The target is a FAS1-like dehydratase domain-containing protein from Actinomycetes. Its site spans an exposed strand edge, the face of the adjoining sheet and several nearby loops.

Target sequence: MAARGAGGGRGVSGADWDQQLADLVGAVGTRLRERTDTVERRHLEDFLAAVDEVDPGSADDEVPPTYVACFLDEPPPLPEAWACGHGWLNGGDRFEHHHPVRVGDTLTSATRLVDVVGKEGRSGRMAILTFETDFVDAEGRTAVRHVGTRIRR

The starting design was a 94-residue minibinder: GRPMIKVYIPDGPEKPNIWHAIVVPLDSDPDDLEYLEDYDDDDDDDDDDIAALIAKILALARSAKSDEEAKEEIRDLLEKTLGNASFSIHDLNL

Predicted complex (target, then binder):
């Protein structure tokens, strides 16, 4: 009777979850996607109009701190072969700024799966995935590092 | 597409180059946000309760008569709570 109703609203059995989590942990370190994006004046202006900031930034052509979020993959670019559980929940984002990004800049970014942790909380099981995306400018410098937490269950 | 609330929070004056974000659907049931409490248990150096803040923001967004009213009330909440923060409401059709 282990399968009768315990997982009725969950979809994936406990044994399948454990195997899926192990496979996902085994994928840690994998580069998932590379993309190149150019900062365009109109796109920046659209972002600024959508964000209600108290202090919107410094230079006229310099992007605000979270602008590169527009260039992230959502949902994360995780192959279905490594899926664990169902759906995506947002656990948050961290942006580290090392060099200014301005209108006209081209950023090449690559996303890696850098950590996976299984957790059992009051809300049930979670697979907590950490993704790191480095936005590299034309000089080869990491201008912004993004660390994103996304959750599957 | 689906309306989202995005909250962008500076790490603090000592790390001005670091920003945080949390993003949830505008139509989130507060009960569906319980996972943020479980996730947040691992960050005990930060006194802010992110799940509670997001729940307040959602309540303001739902009770407002217009997008402009929602933005004003959310800005006031963030200024009182964090001092310096920003937010966005994408695809809000109020």
């Amino acid at each position: 009777m282990a399968a009768r109703g315990a997982g009725g609203g969950r979809g994936v059995s406990g044994a399948d979850w454990d195997q899926q989590l192990a496979d996902l942990v085994g994928a840690v370190g994998t580069r998932l996607r590379e993309r190149t994006d150019t900062v365009e004046r109109r796109h920046l202006e659209d972002f600024l109009a959508a964000v209600d900031e108290v202090d919107p930034g410094s230079a006229d052509d310099e992007v605000p701190p979270t602008y590169v979020a527009c260039f992230l993959d959502e949902p994360p670019p995780l192959p279905e072969a490594w899926a664990c559980g169902h759906g995506w929940l947002n656990g948050g984002d961290r942006f580290e700024h090392h060099h200014p990004v301005r209108v006209g800049d081209t950023l090449t970014s690559a996303t890696r799966l850098v950590d996976v942790v299984g957790k059992e909380g009051r809300s049930g099981r979670m697979a907590i995935l950490t993704f790191e995306t480095d936005f590299v400018d034309a000089e080869g410098r990491t201008a912004v590092r993004h660390v994103g937490t996304r959750i599957r269950r | 597409g689906r309306p989202m609330i995005k909250v962008y929070i500076p790490d603090g004056p000592e790390k001005p180059n670091i920003w945080h974000a949390i993003v949830v659907p505008l139509d989130s049931d507060p009960d569906d946000l319980e996972y943020l409490e479980d996730y947040d248990d691992d960050d005990d150096d930060d006194d802010d309760d992110i799940a509670a803040l997001i729940a307040k923001i959602l309540a303001l967004a739902r009770s407002a008569k217009s997008d402009e009213e929602a933005k004003e009330e959310i800005r006031d909440l963030l200024e009182k709570t964090l001092g310096n923060a920003s937010f966005s409401i994408h695809d809000l059709n109020l």

All structures and binding effects here are computed estimates that only experiments could confirm. Each mutant was built on the best design so far, called the parent, and mutations always refer to binder residues.

## Mutant 1: position 37

Glu37Arg was evaluated first, and gave a tighter predicted binder than the parent. Glu37, in the first helix, had formed a salt bridge with target Arg122, whereas the arginine found no lasting partner. The contacts do not explain the gain. Arg37 was carried forward.

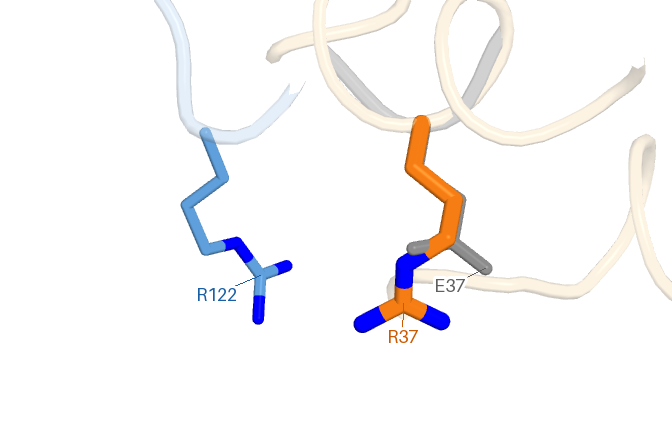
Glu37Arg beside target Arg122, with the old side chain in gray, the new one in orange and target residues in blue. Each close-up shows one of several predicted models, with close polar atoms joined by dashes; the text goes by what most predictions agree on, which may be fewer bonds.

## Mutant 2: positions 11 and 35

Asp11Glu + Tyr35Ala held the advantage over the parent in predicted binding. Loop position 11 had no stable contact either way. In the first helix, Tyr35 had rested against target Leu89, Asn90 and Ile151 and hydrogen-bonded to the Asn90 backbone. Alanine touched only target Arg153, while binder Asp32 gained a salt bridge to that arginine and contact with target Leu89.

Removing the ring may have let the helix settle differently, though neither mutation was tested alone. Both were kept.

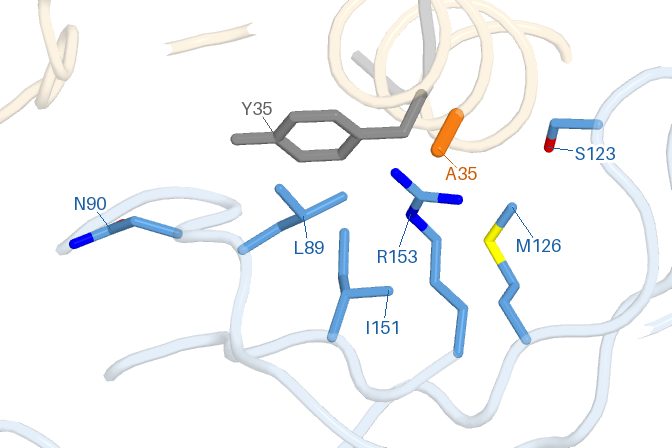
Tyr35Ala with target Leu89, Asn90, Ile151 and Arg153.

## Mutant 3: position 29

Asp29Trp was predicted to reduce affinity relative to the parent. The loop aspartate had only grazed target Arg153, and tryptophan made no persistent contact. Losing a negative charge near that arginine may have mattered. The parent stayed.

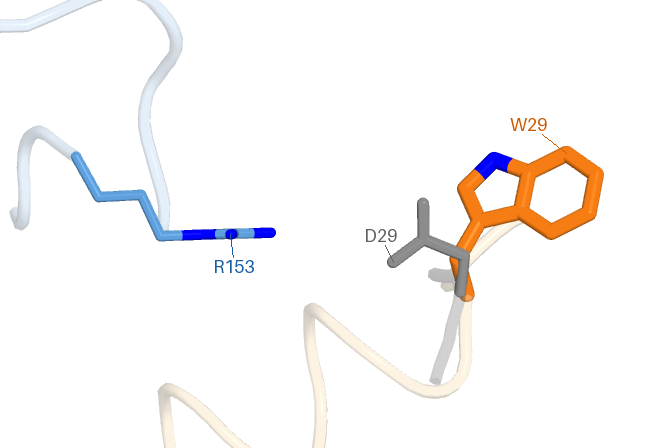
Asp29Trp near target Arg153.

## Mutant 4: positions 19 and 31

Benchmarked against the parent, Trp19Asn + Asp31Gln ranked far lower for predicted binding. Trp19, in the second strand, had lain against target Pro65, Thr66 and His97. Asparagine kept only the backbone pairing with target Phe95. In the first helix, Asp31 had skimmed target Arg153, while glutamine hydrogen-bonded to it and to target Arg10.

Lost nonpolar packing is a plausible cause, but the mutations were not separated. Neither was kept.

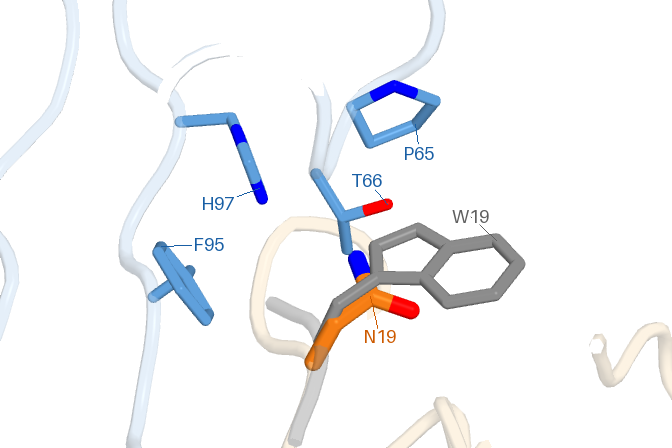
Trp19Asn with target Pro65, Thr66, Phe95 and His97.

## Mutant 5: position 87

Predicted binding by Phe87Glu resembled that of the parent. Phe87, in the third strand, had leaned on target Asp52 and paired with its backbone. Glutamate did neither, while binder Glu11 picked up a salt bridge to target Arg94. The phenylalanine seemed dispensable here, but the parent was unchanged.

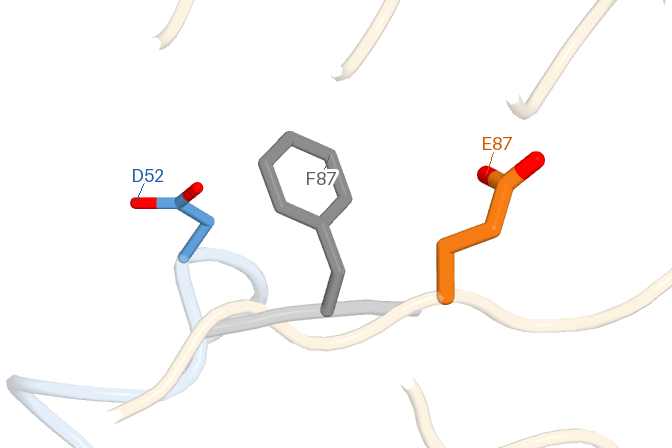
Phe87Glu beside target Asp52.

## Mutant 6: position 41

Asp41Asn yielded a binder predicted to be about as tight as the parent. This loop aspartate had only brushed target Lys119 and Arg122, and asparagine had no regular contact, so the charge probably contributed little. The mutation was not adopted.

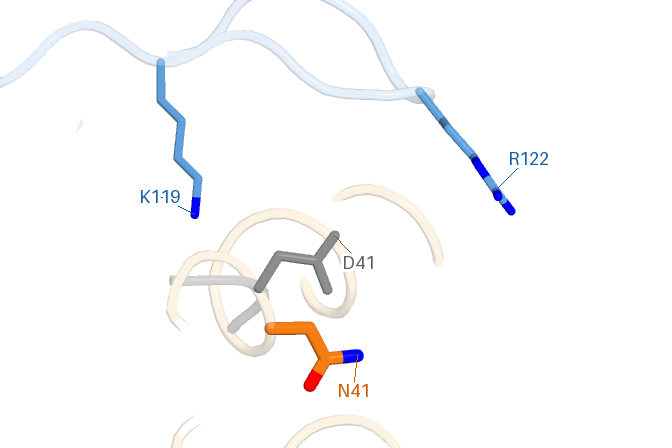
Asp41Asn near target Lys119 and Arg122.

## Mutant 7: position 19

Trp19Val versus the parent was roughly a tie in computed binding. Valine gave up the ring's contacts with target Pro65 and His97, but still touched Thr66 and paired with the Phe95 backbone. A smaller nonpolar residue that suits a strand was apparently enough. The parent kept Trp19.

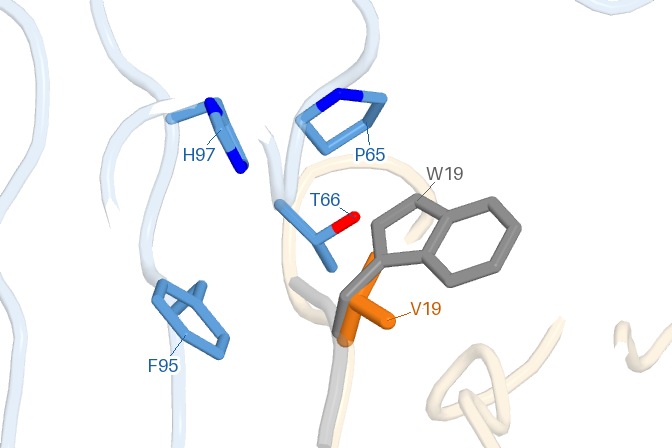
Trp19Val with target Pro65, Thr66, Phe95 and His97.

## Mutant 8: positions 31 and 87

Asp31Ser + Phe87Arg was predicted to preserve the parent's affinity. Serine turned a glancing contact with target Arg153 into hydrogen bonds. Arginine, like glutamate before it, lost Phe87's hold on target Asp52, so even a positive charge found no partner at this acidic loop. Neither was retained.

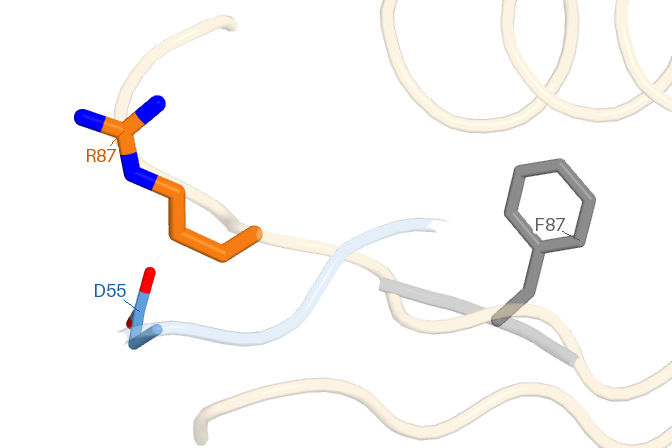
Phe87Arg near target Asp55, with the old binder laid onto the new pose.

## Mutant 9: positions 20, 34 and 35

His20Gln + Glu34Thr + Ala35Tyr ranked far below the parent for modelled binding. In the second strand, His20 had sat against target Arg94, which glutamine hardly reached. Thr34 lost the glutamate's salt bridge to target Arg122 and most of its contact with Ser123. Tyr35 left target Arg153 and returned to Leu89, Asn90 and Ile151.

Binder Trp19 also slipped away from target Thr66 and His97. The result fits a preference for alanine at 35, but any of the mutations could be responsible. All were dropped.

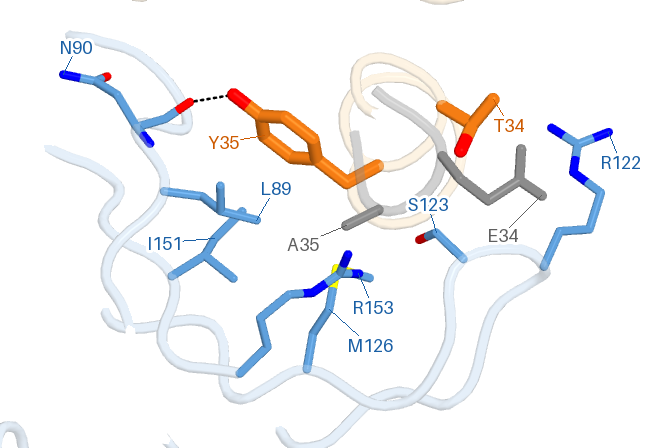
Ala35Tyr and Glu34Thr with target Leu89, Asn90, Arg122, Ser123, Ile151 and Arg153.

## Mutant 10: positions 38, 39 and 75

Computed binding by Asp38Gly + Tyr39Phe + Arg75Lys was close to the parent's. Glycine lost Asp38's polar network with target Arg122 and Ser123, keeping a backbone hydrogen bond to Lys119. Phe39 lost tyrosine's hydrogen bonds but still covered target Gly91, Ile128, Thr149 and Ile151, suggesting that the ring mattered more than its hydroxyl.

In the third helix, Lys75 moved the salt bridge from target Asp52 to Glu53, and binder Lys71 took over at Asp52. Gains and losses may have cancelled. The parent stood.

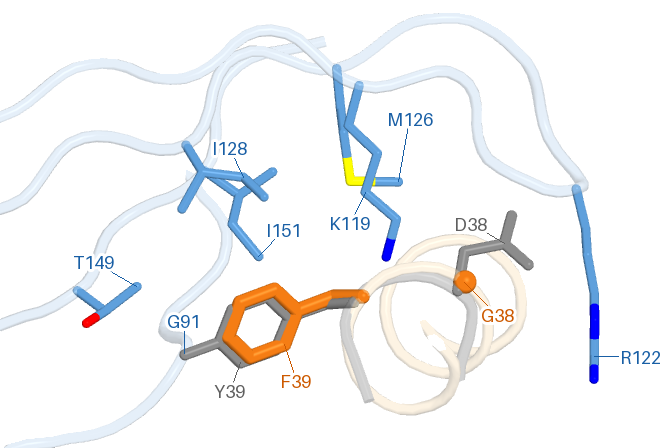
Tyr39Phe and Asp38Gly with target Gly91, Lys119, Arg122, Ile128, Thr149 and Ile151.

## Mutant 11: positions 21, 34 and 85

Ala21Leu + Glu34Gln + Ala85Tyr produced a tighter predicted binder than the parent. In the second strand, leucine kept the backbone pairing with target Asp93 and shifted its side-chain contact from that acid to Phe95, a natural hydrophobic partner. Gln34 lost the salt bridge but stayed against target Arg122 and Ser123. Loop residue Tyr85 settled onto target Glu53, which alanine had scarcely reached.

Better packing may explain the gain, though no single mutation can be credited. All three entered the parent.

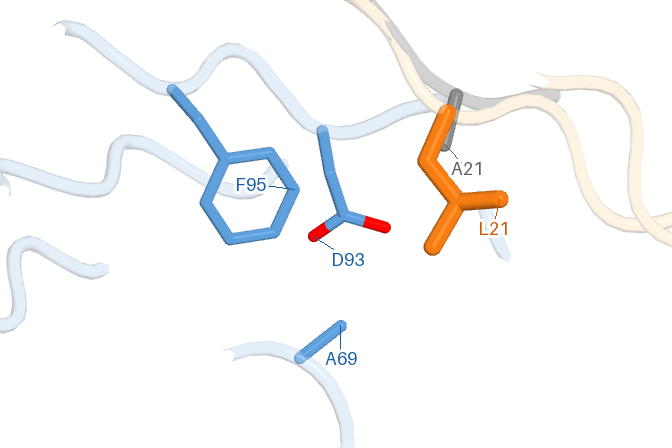
Ala21Leu with target Ala69, Asp93 and Phe95.

## Mutant 12: positions 8, 17 and 35

Tyr8Leu + Asn17Gln + Ala35Gln left the parent with a large advantage in predicted binding. In the first strand, Tyr8 had spanned target Phe47, Val51 and Thr66, but leucine reached only Thr66. Loop residue Asn17 had nestled against target His97 with a web of hydrogen bonds, of which glutamine kept just the backbone pairing.

Gln35 added contacts with target Leu89 and Ser123 and a hydrogen bond to Arg153, which apparently could not offset the losses. The set was discarded.

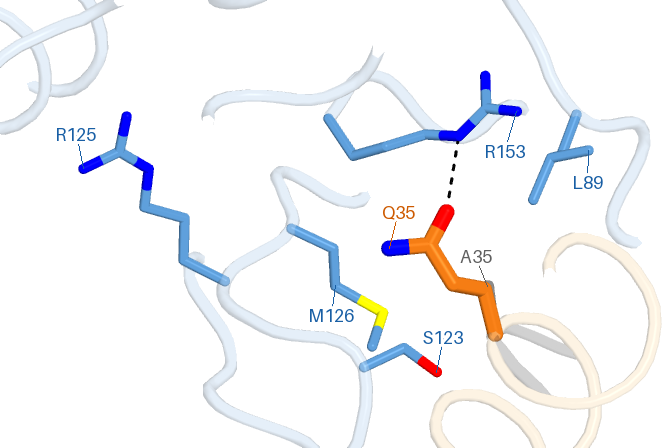
Ala35Gln with target Leu89, Ser123 and Arg153.

## Mutant 13: position 17

Asn17Arg was predicted to weaken affinity compared with the parent. Arginine still touched target His97 and paired with its backbone, but asparagine's other hydrogen bonds vanished. This lone change suggests that the short amide fits the end of the paired strand particularly well. Asn17 stayed.

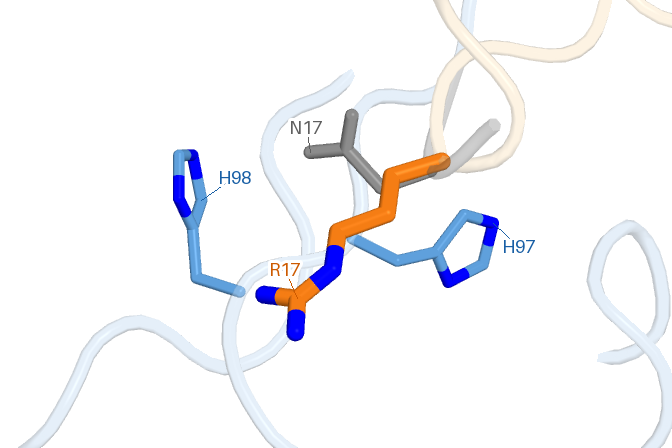
Asn17Arg with target His97 and His98.

## Mutant 14: positions 21, 38 and 87

Leu21Ile + Asp38Thr + Phe87Glu ranked below the parent for predicted binding. Isoleucine kept leucine's contacts and added target Thr66. Threonine lost the aspartate's hydrogen bonds to target Arg122 and Ser123, and Glu87 let go of target Asp52 and Glu53.

Binder residues 85 and 86 lost their contacts with that acidic loop too. Similar losses at 38 and 87 had been tolerated in the earlier parent, so the cause is uncertain. None was kept.

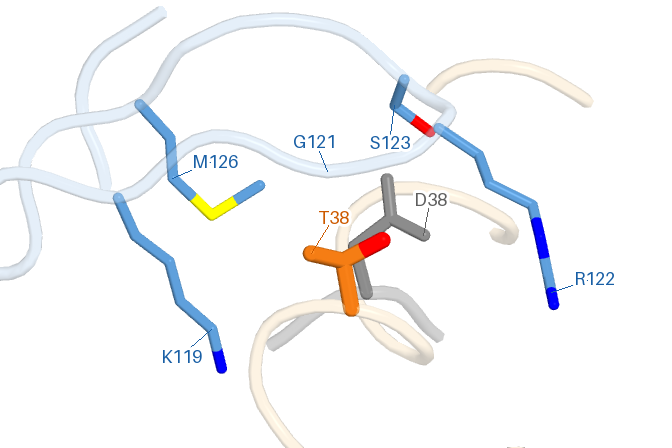
Asp38Thr with target Lys119, Gly121, Arg122, Ser123 and Met126.

## Mutant 15: positions 17 and 85

Modelled binding by Asn17Leu + Tyr85His trailed far behind the parent's. Leucine, with no polar side-chain atoms, retained only the backbone pairing with target His97. Histidine made fleeting contact with target Glu53, where tyrosine had packed. This again points to Asn17, although position 85 may share the blame. Both were rejected.

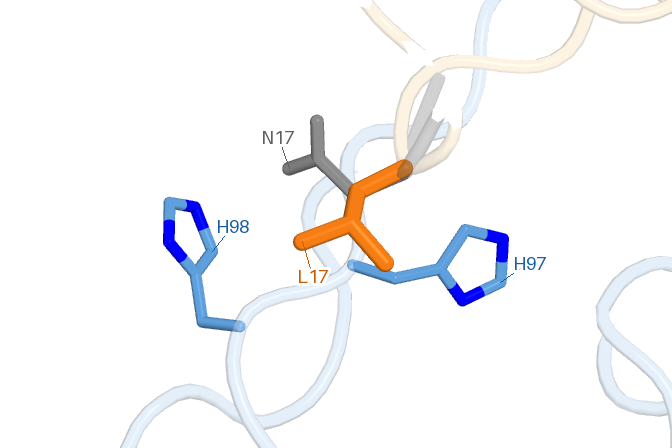
Asn17Leu with target His97 and His98.

## Mutant 16: positions 19, 21 and 32

Trp19Ala + Leu21Lys + Asp32Val gave a far looser predicted binder than the parent. The complex could not be modelled reliably, leaving the new contacts unknown. The mutations removed the ring beside target Pro65 and Thr66, put a charge where leucine had met target Phe95, and deleted the acid that paired with target Arg153. Any of these could have hurt, and the parent remained.

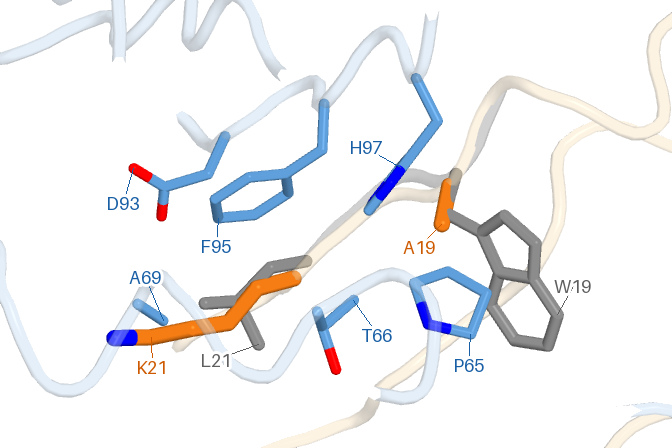
Trp19Ala and Leu21Lys with target Pro65, Thr66, Asp93, Phe95 and His97.

## What this target wants

The best design was mutant 11, carrying Asp11Glu + Ala21Leu + Glu34Gln + Tyr35Ala + Glu37Arg + Ala85Tyr. It ranked far above the start for predicted binding, with a confidently modelled interface.

Final sequence: GRPMIKVYIPEGPEKPNIWHLIVVPLDSDPDDLQALRDYDDDDDDDDDDIAALIAKILALARSAKSDEEAKEEIRDLLEKTLGNYSFSIHDLNL

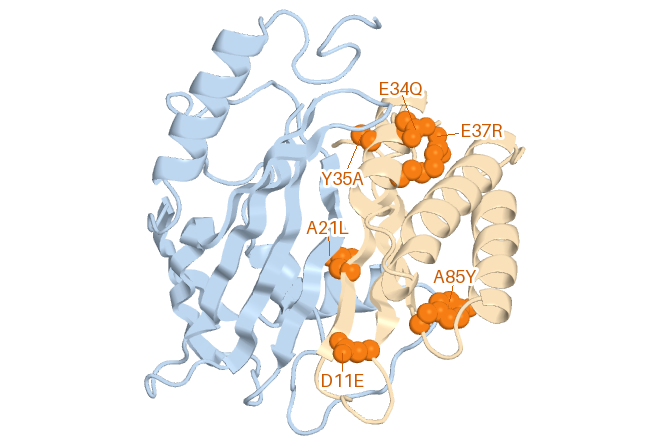
The final complex, with the target in pale blue, the binder in pale orange and side chains that differ from the start as orange spheres.

The predictions favor a binder whose residues 17 to 21 pair with the backbone of target Asp93, Phe95 and His97. Asparagine was preferred at 17, and tryptophan or valine served at 19. Leu21 against target Phe95 and Tyr8 against target Phe47, Val51 and Thr66 accompanied the best result, though neither was tested alone.

Along the first helix, the predictions favor arginine over glutamate at 37 and, less certainly, alanine at 35 with an acid at 32 facing target Arg153. An aromatic ring at 39 covered target Ile128 and Ile151. The target's acidic Asp52 and Glu53 were met by binder Lys71, Arg75 and Tyr85, while positions 41 and 87 appeared more forgiving.

The predictions argue against replacing Asn17 or putting tryptophan at 29. With less certainty, they also discourage polar or very small residues at 19, a charge at 21 and bulk at 35.